Interviewer: What is the target?

Designer: It is bL21, a protein of the bacterial large ribosomal subunit, paired here with a 72-residue minibinder.

Interviewer: These are the starting sequences.

Target: MYAVINFKGHQYKVKEGDKFVVNRLETEEGKNLTVKEVLMTFDEAETDIKVGHPFVEGGKVELKVLSHRLGDKIRVFKMKAKKRYMRNKGHRQNETVVEVVKIG

Binder: SSEELAEIIFVAAIVGNSRRGMERTLDAYKREITAEEAIRILEEMAEEDRRYPRVIRALIRVVEEREREEQQ

The predicted pose of the binder on its target:
Amino acid sequence: MYAVINFKGHQYKVKEGDKFVVNRLETEEGKNLTVKEVLMTFDEAETDIKVGHPFVEGGKVELKVLSHRLGDKIRVFKMKAKKRYMRNKGHRQNETVVEVVKIG
Amino acid sequence: SSEELAEIIFVAAIVGNSRRGMERTLDAYKREITAEEAIRILEEMAEEDRRYPRVIRALIRVVEEREREEQQ
């Protein structure tokens, strides 16, 4: 079963067991969150499709906070014609990894 | 409203994981589209999407249903 959710201004297509990364949350590692802004749910066979207006009534997705971390370094450069030096361009976003525990 | 129609196209683009669908969504936000245009866009997306075409067709029904509600 899949859900399309609205979470912290972003939309995600998720299924149970999925892990995804969001901007750092204040929720402690090991704690759960409930997302009620569920835009739709559907199964892989497309036999049970629910669309929200704007949110599916009684819809929820439970997320578990797995960890908080700094993200990977982001490099911004023009490579081909003008590469000279790569400075320490370490910019890392504060991130939280979450897991989809339950849909429904 | 035109913004609500664009949101439905956006959901369809997420379901299909479609770069072209995201381009259509952005265009729909920039102009005031009609329900007929939104249905046409969604029909094209359903024909192009090989994974969840029936999910996208369900979104067409949502557009039709919301049009009826606005006329009440």

Where is the site?

Designer: Binder helices 1 and 4 lie against target strands bearing V4, Q11, K13, M40, F42, I49 and V51, and loops bearing E46 and H53. All structures and binding effects here are computed, not measured, and may be mistaken.

Interviewer: The first variant makes the binder replacements V11I and R57D. Better, worse or a tie?

Designer: Predicted better, so it becomes the parent sequence. In helix 1, the longer I11 keeps valine's contact with target M40 and also reaches L39, while binder L59 gains M40. Position 57 has no stable contact either way. Fuller hydrophobic packing is the likely reason, though the replacements aren't separated.

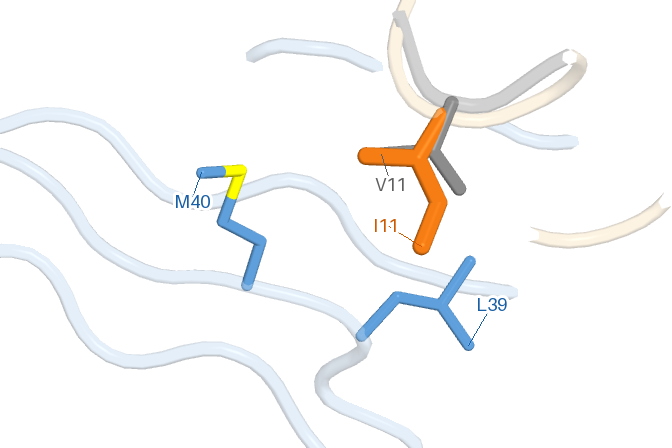
V11I beside target L39 and M40, with the old side chain gray, the new orange and target residues blue. Each close-up shows one of several predicted models, with close polar atoms joined by dashes; the discussion ignores those that don't recur across predictions.

Interviewer: What is the net effect of I11E, V55M and R66E?

Designer: A large predicted loss, with no reliable pose, so the parent sequence stays. I11E puts charge against a greasy patch. In helix 4, V55 nestles among target M40, F42, E46 and I49, and R66 hydrogen-bonds to the target G52 backbone, which glutamate's side chain would struggle to do. Any could be responsible.

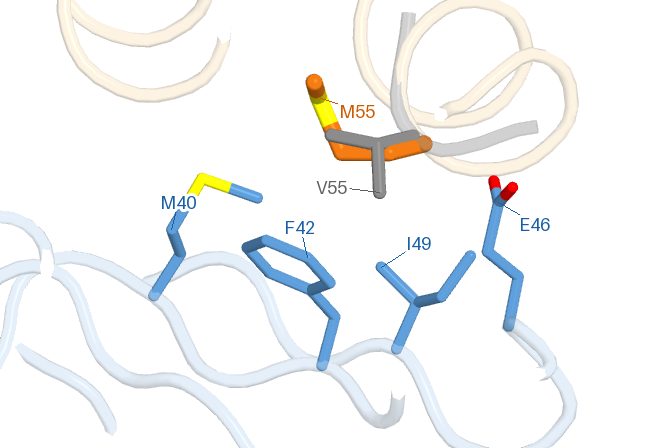
V55M with target M40, F42, E46 and I49.

Interviewer: Would R51L with Y52R destabilise the complex?

Designer: Yes, it is predicted to. In this binder loop, L51 removes a like-charge encounter with target K13, but R52 creates another. R52 still touches target F42 and forms a salt bridge with E46, yet the backbone hydrogen bonds from binder R54 and V55 to E46 vanish. The salt bridge apparently doesn't compensate.

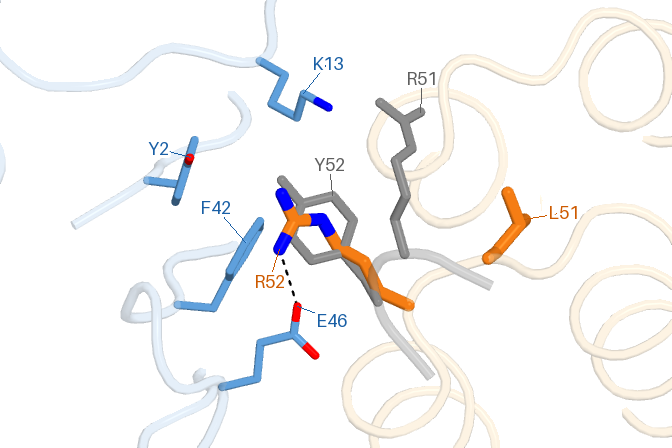
Y52R and R51L with target Y2, K13, F42 and E46.

Interviewer: Your verdict on V15M with Y52H?

Designer: Neutral in the prediction, and neither is kept. M15, in helix 1, extends its packing from target F42 to K13 and M40, and H52 adds a hydrogen bond to E46. Binder L59 loses M40, though, so gains and losses may cancel.

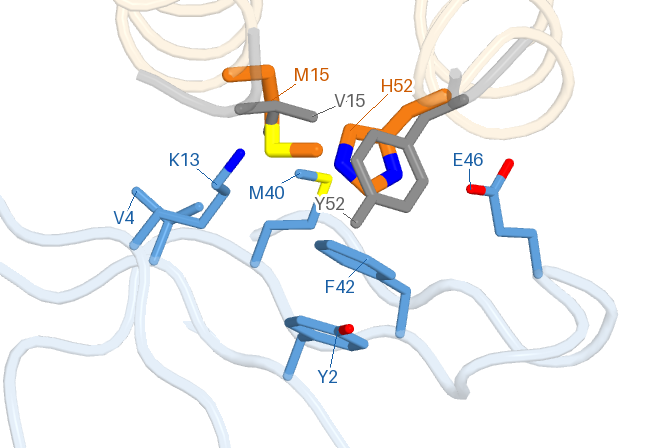
V15M and Y52H with target K13, M40, F42 and E46.

Interviewer: How would you label E4F, R54E and L59V?

Designer: Far worse as modelled, without a trustworthy pose. Binder E4 only grazes target H53. R54E brings a negative charge beside target E46, and L59V shortens a side chain resting on M40 and V51. Repulsion and lost packing are both plausible.

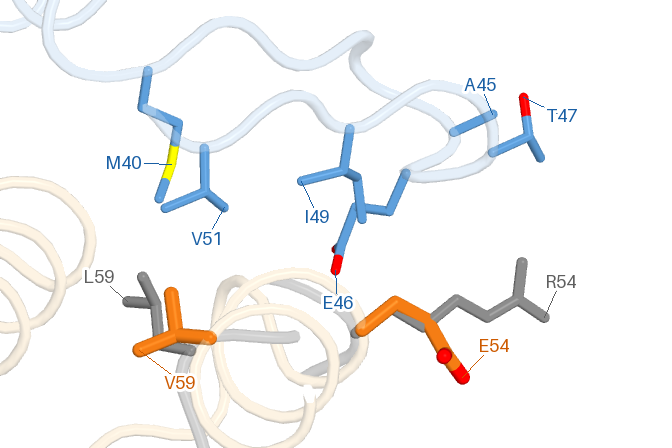
R54E and L59V with target M40, A45, E46 and V51.

Interviewer: What do I14Y and P53H do to binding overall?

Designer: They bring a large predicted loss and no dependable pose. Binder I14 fits against target V4, Q11 and K13, where a tyrosine ring may be too bulky. P53 just brushes target E46, but replacing it could alter the start of helix 4.

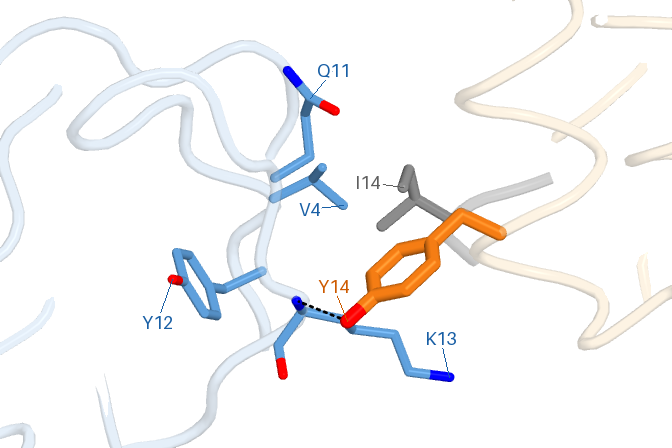
I14Y with target V4, Q11, Y12 and K13.

Interviewer: Do F10T, V55M, A58L and R66T make the complex less stable?

Designer: Much less, the prediction says, and no convincing pose emerges. The threonines shorten side chains that meet target Q11 and H53, while M55 and L58 add bulk near target I49. V55M again features in a collapse, but never alone.

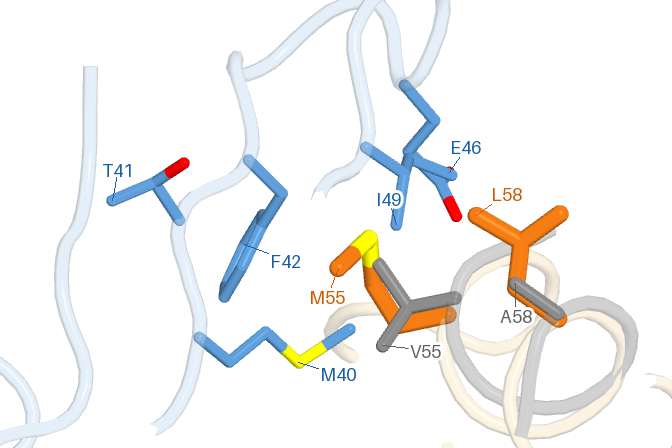
V55M and A58L, overlaid on the earlier design's pose, with target M40, F42, E46 and I49.

Interviewer: How do you judge I8L?

Designer: Predicted beneficial, and it is carried forward. In helix 1, I8 has no lasting target contact, whereas L8 grazes target V51. That contact explains little; leucine's greater preference for helices may contribute.

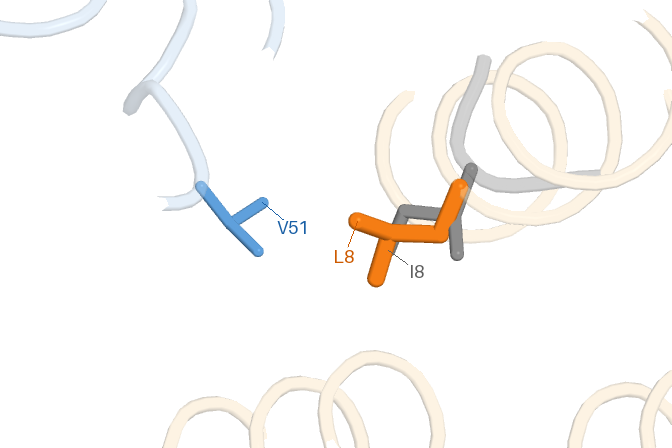
I8L with target V51.

Interviewer: Better, worse or level for V15F, P53N and V55F?

Designer: Predicted far worse, with no reliable pose. Both binder valines lie against target F42, so two new rings there probably crowd the interface. Losing the proline could matter too.

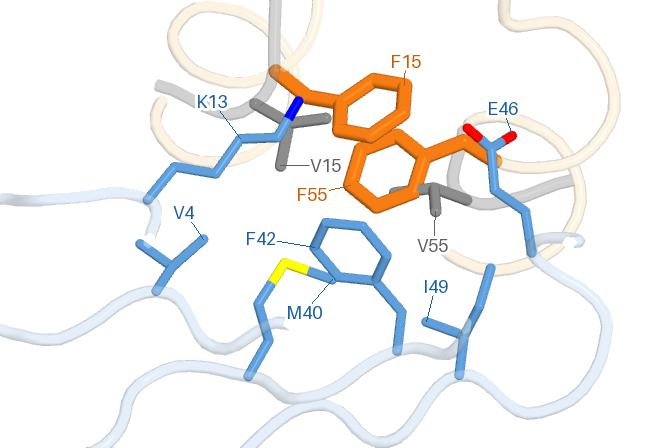
V55F and V15F with target K13, M40, F42 and E46.

Interviewer: What is the net result of A6V, F10L and Q71H?

Designer: A predicted gain, giving a new parent sequence. Positions 6 and 71 have no regular target contact. L10 leans on target Q11 as phenylalanine does, while binder I14 gains target Y12 and K13, and V55 gains I49. The smaller residue may let helix 1 settle closer, though its effect isn't isolated.

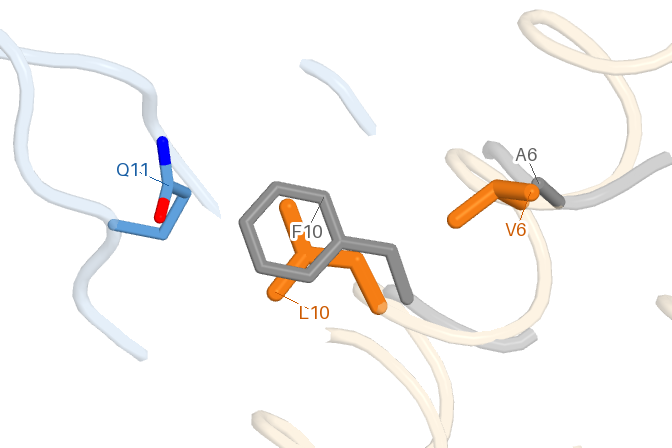
F10L and A6V with target Q11.

Interviewer: Would you expect E7F, I14F, V15E and R54F to destabilise the complex?

Designer: Yes, severely, with no credible pose predicted. Binder E7 only skims the target, but I14F puts a ring in the close fit by target V4, V15E places charge against F42, and R54F swaps the positive residue beside E46 for a ring. The blame can't be divided.

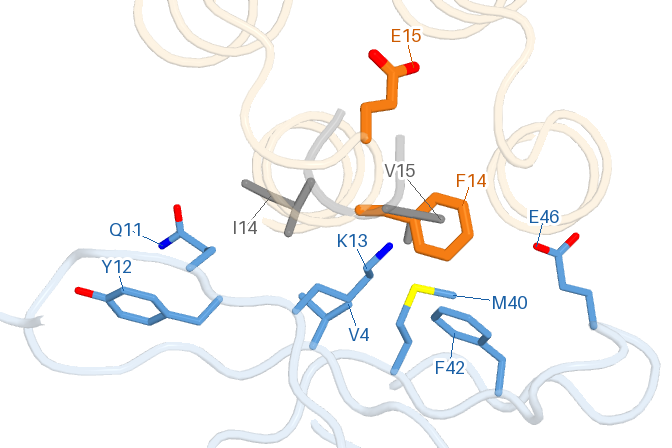
I14F and V15E with target V4, Q11, K13 and F42.

Interviewer: And the verdict on E7Q, M45L, Y52F and E64R?

Designer: Beneficial by prediction, and all are kept. Q7 now rests on target P54 and hydrogen-bonds to its backbone. F52 retains target F42 and E46 and adds Y2, suggesting that tyrosine's hydroxyl is dispensable. Positions 45 and 64 stay off the interface, and binder R66 loses its hydrogen bond to target H53. No single replacement can claim the gain.

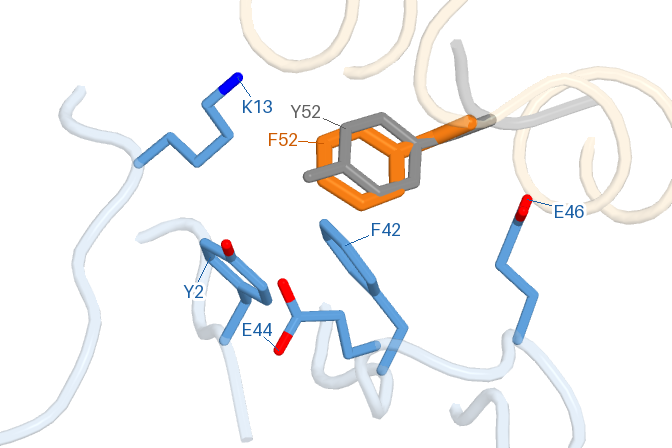
Y52F with target Y2, F42 and E46.

Interviewer: Which label fits R54E with V62L?

Designer: Worse, as predicted, so both are dropped. E54 keeps arginine's backbone bond and packing with target E46, L62 still meets target V51, and binder R66 regains its bond to H53. The contacts don't explain the loss, though adjacent negative charges or the bulkier leucine might.

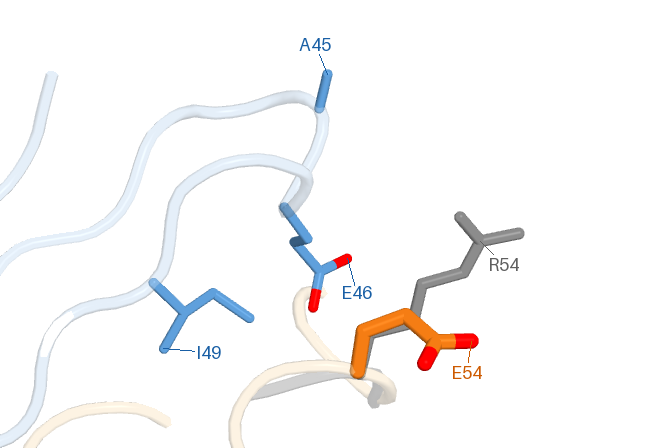
R54E with target A45, E46 and I49.

Interviewer: What is the net effect of E23R?

Designer: Essentially none is predicted, and the parent sequence stays. Neither residue at this helix 2 position engages the target, which probably explains why reversing the charge matters so little.

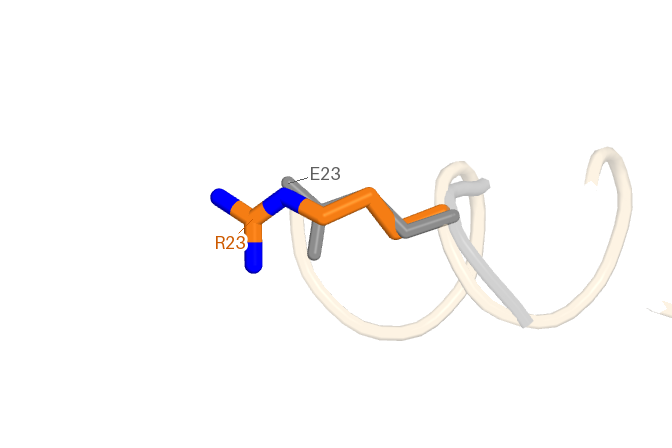
E23R, with no target residue near enough to draw.

Interviewer: Would P53Y, V55S and R66Y weaken the complex?

Designer: Yes, in the model. Y53, like proline, only brushes target E46. S55 adds a hydrogen bond to E46 but gives up packing on it and M40. Y66 loses the bond to target G52 and merely grazes H53. Binder Q7 and A58 lose contacts too, and new ones from R51 and V62 apparently don't make up the deficit.

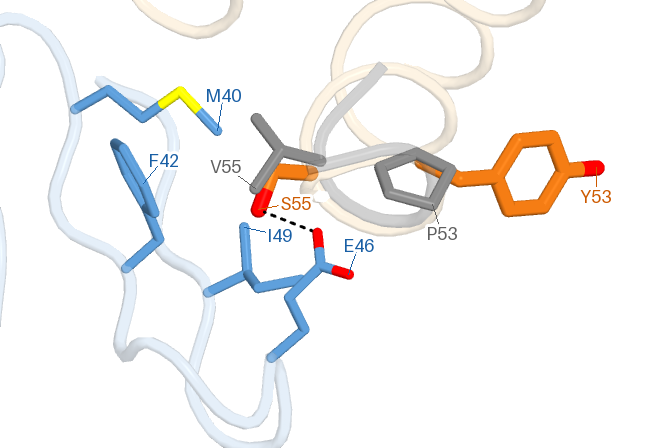
V55S and P53Y with target M40, F42, E46 and I49.

Interviewer: Your call on L5Y with A46K?

Designer: Predicted beneficial, and this becomes the parent sequence. Neither position, in helices 1 and 3, holds a target contact before or after, and binder Q7 even loses its bond to target P54. The contacts offer no explanation; an effect on the binder's own fold is possible.

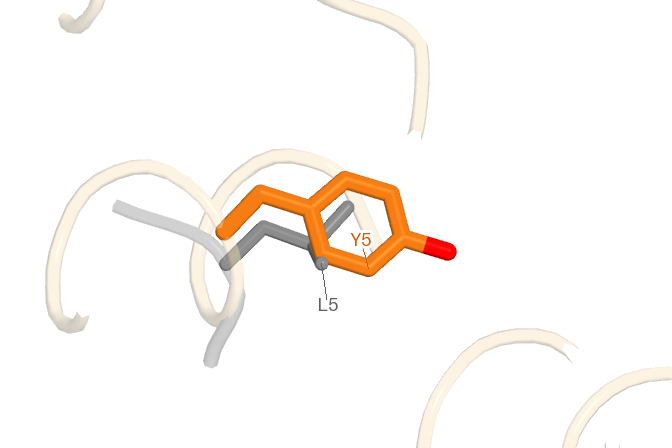
L5Y, with no target residue within drawing range.

Interviewer: Better, worse or a tie for E4D, L10Y, R54K and A58W?

Designer: Predicted worse, so none is kept. D4 still grazes target H53, K54 preserves the contacts with E46, and Y10 adds a hydrogen bond to Q11. W58 meets target I49 as alanine does, with far more bulk. Crowding is possible, but the contacts show no clear cause.

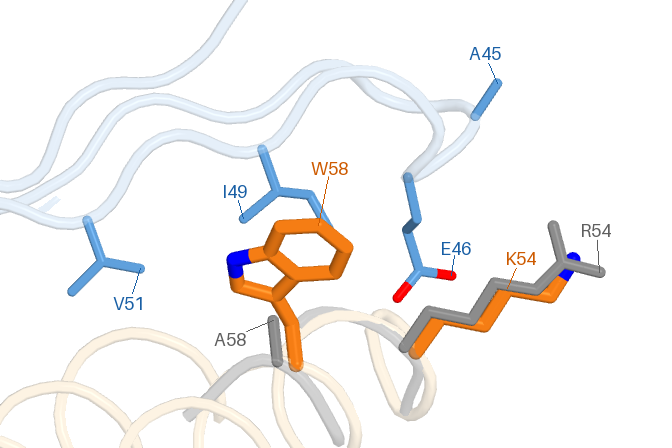
R54K and A58W with target E46, I49 and V51.

Interviewer: What is the net outcome of Q7N, L8Q and I14F?

Designer: A predicted loss, so the parent sequence stands. The pose shifts: F14 loses isoleucine's hold on target V4, Q11, Y12 and K13, and binder N7, L10 and I11 lose their contacts. Binder Q8 instead meets target L39 and P54, and Y5 meets H53 and P54. A ring that fits poorly at 14 may displace helix 1, consistent with the other aromatic variants there, though each includes further replacements.

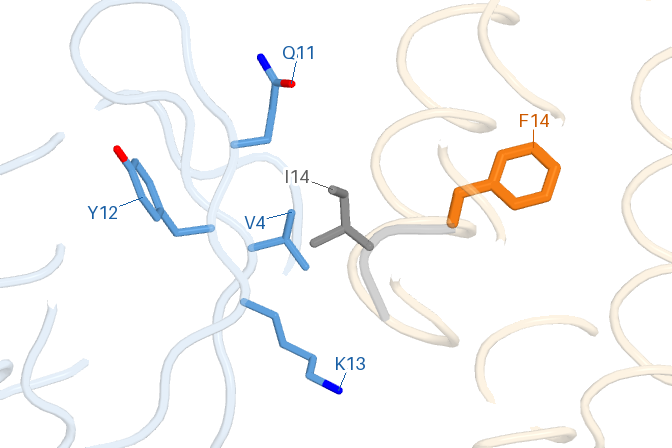
I14F with target V4, Q11, Y12 and K13.

Interviewer: Which design is best overall?

Designer: The L5Y and A46K variant, which also carries V11I, R57D, I8L, A6V, F10L, Q71H, E7Q, M45L, Y52F and E64R. It is predicted to bind far better than the start, with a confidently modelled interface.

Final sequence: SSEEYVQLILIAAIVGNSRRGMERTLDAYKREITAEEAIRILEELKEEDRRFPRVIDALIRVVREREREEHQ

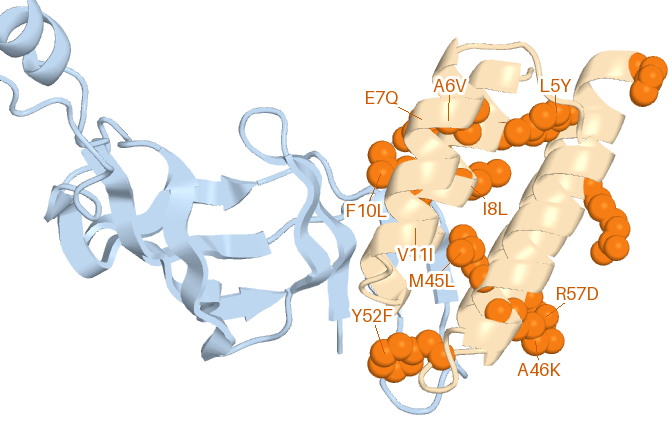
The final complex, with the target pale blue, the binder pale orange and side chains that differ from the start as orange spheres.

Interviewer: So what does this target want from a binder?

Designer: The predictions favor closely fitted aliphatic side chains. In helix 1, that means L10 against target Q11, I11 on L39 and M40, I14 by V4 and Q11 through K13, and V15 on F42, its backbone bonded to K13. In helix 4, V55, A58, L59 and V62 cover target M40, F42, I49 and V51.

Around that core, they favor a ring at binder position 52 against target Y2 and F42, backbone bonds from 54 and 55 to target E46, and arginines at 54 and 66, the latter reaching target G52 and H53.

They disfavor rings at binder position 14, extra bulk at 55 and 58, serine at 55, and negative charge at 11, 15, 54 or 66. Those warnings come from combined replacements, so each is tentative. An added hydrogen bond or salt bridge is no guarantee of better predicted binding, especially when packing or backbone bonds are lost.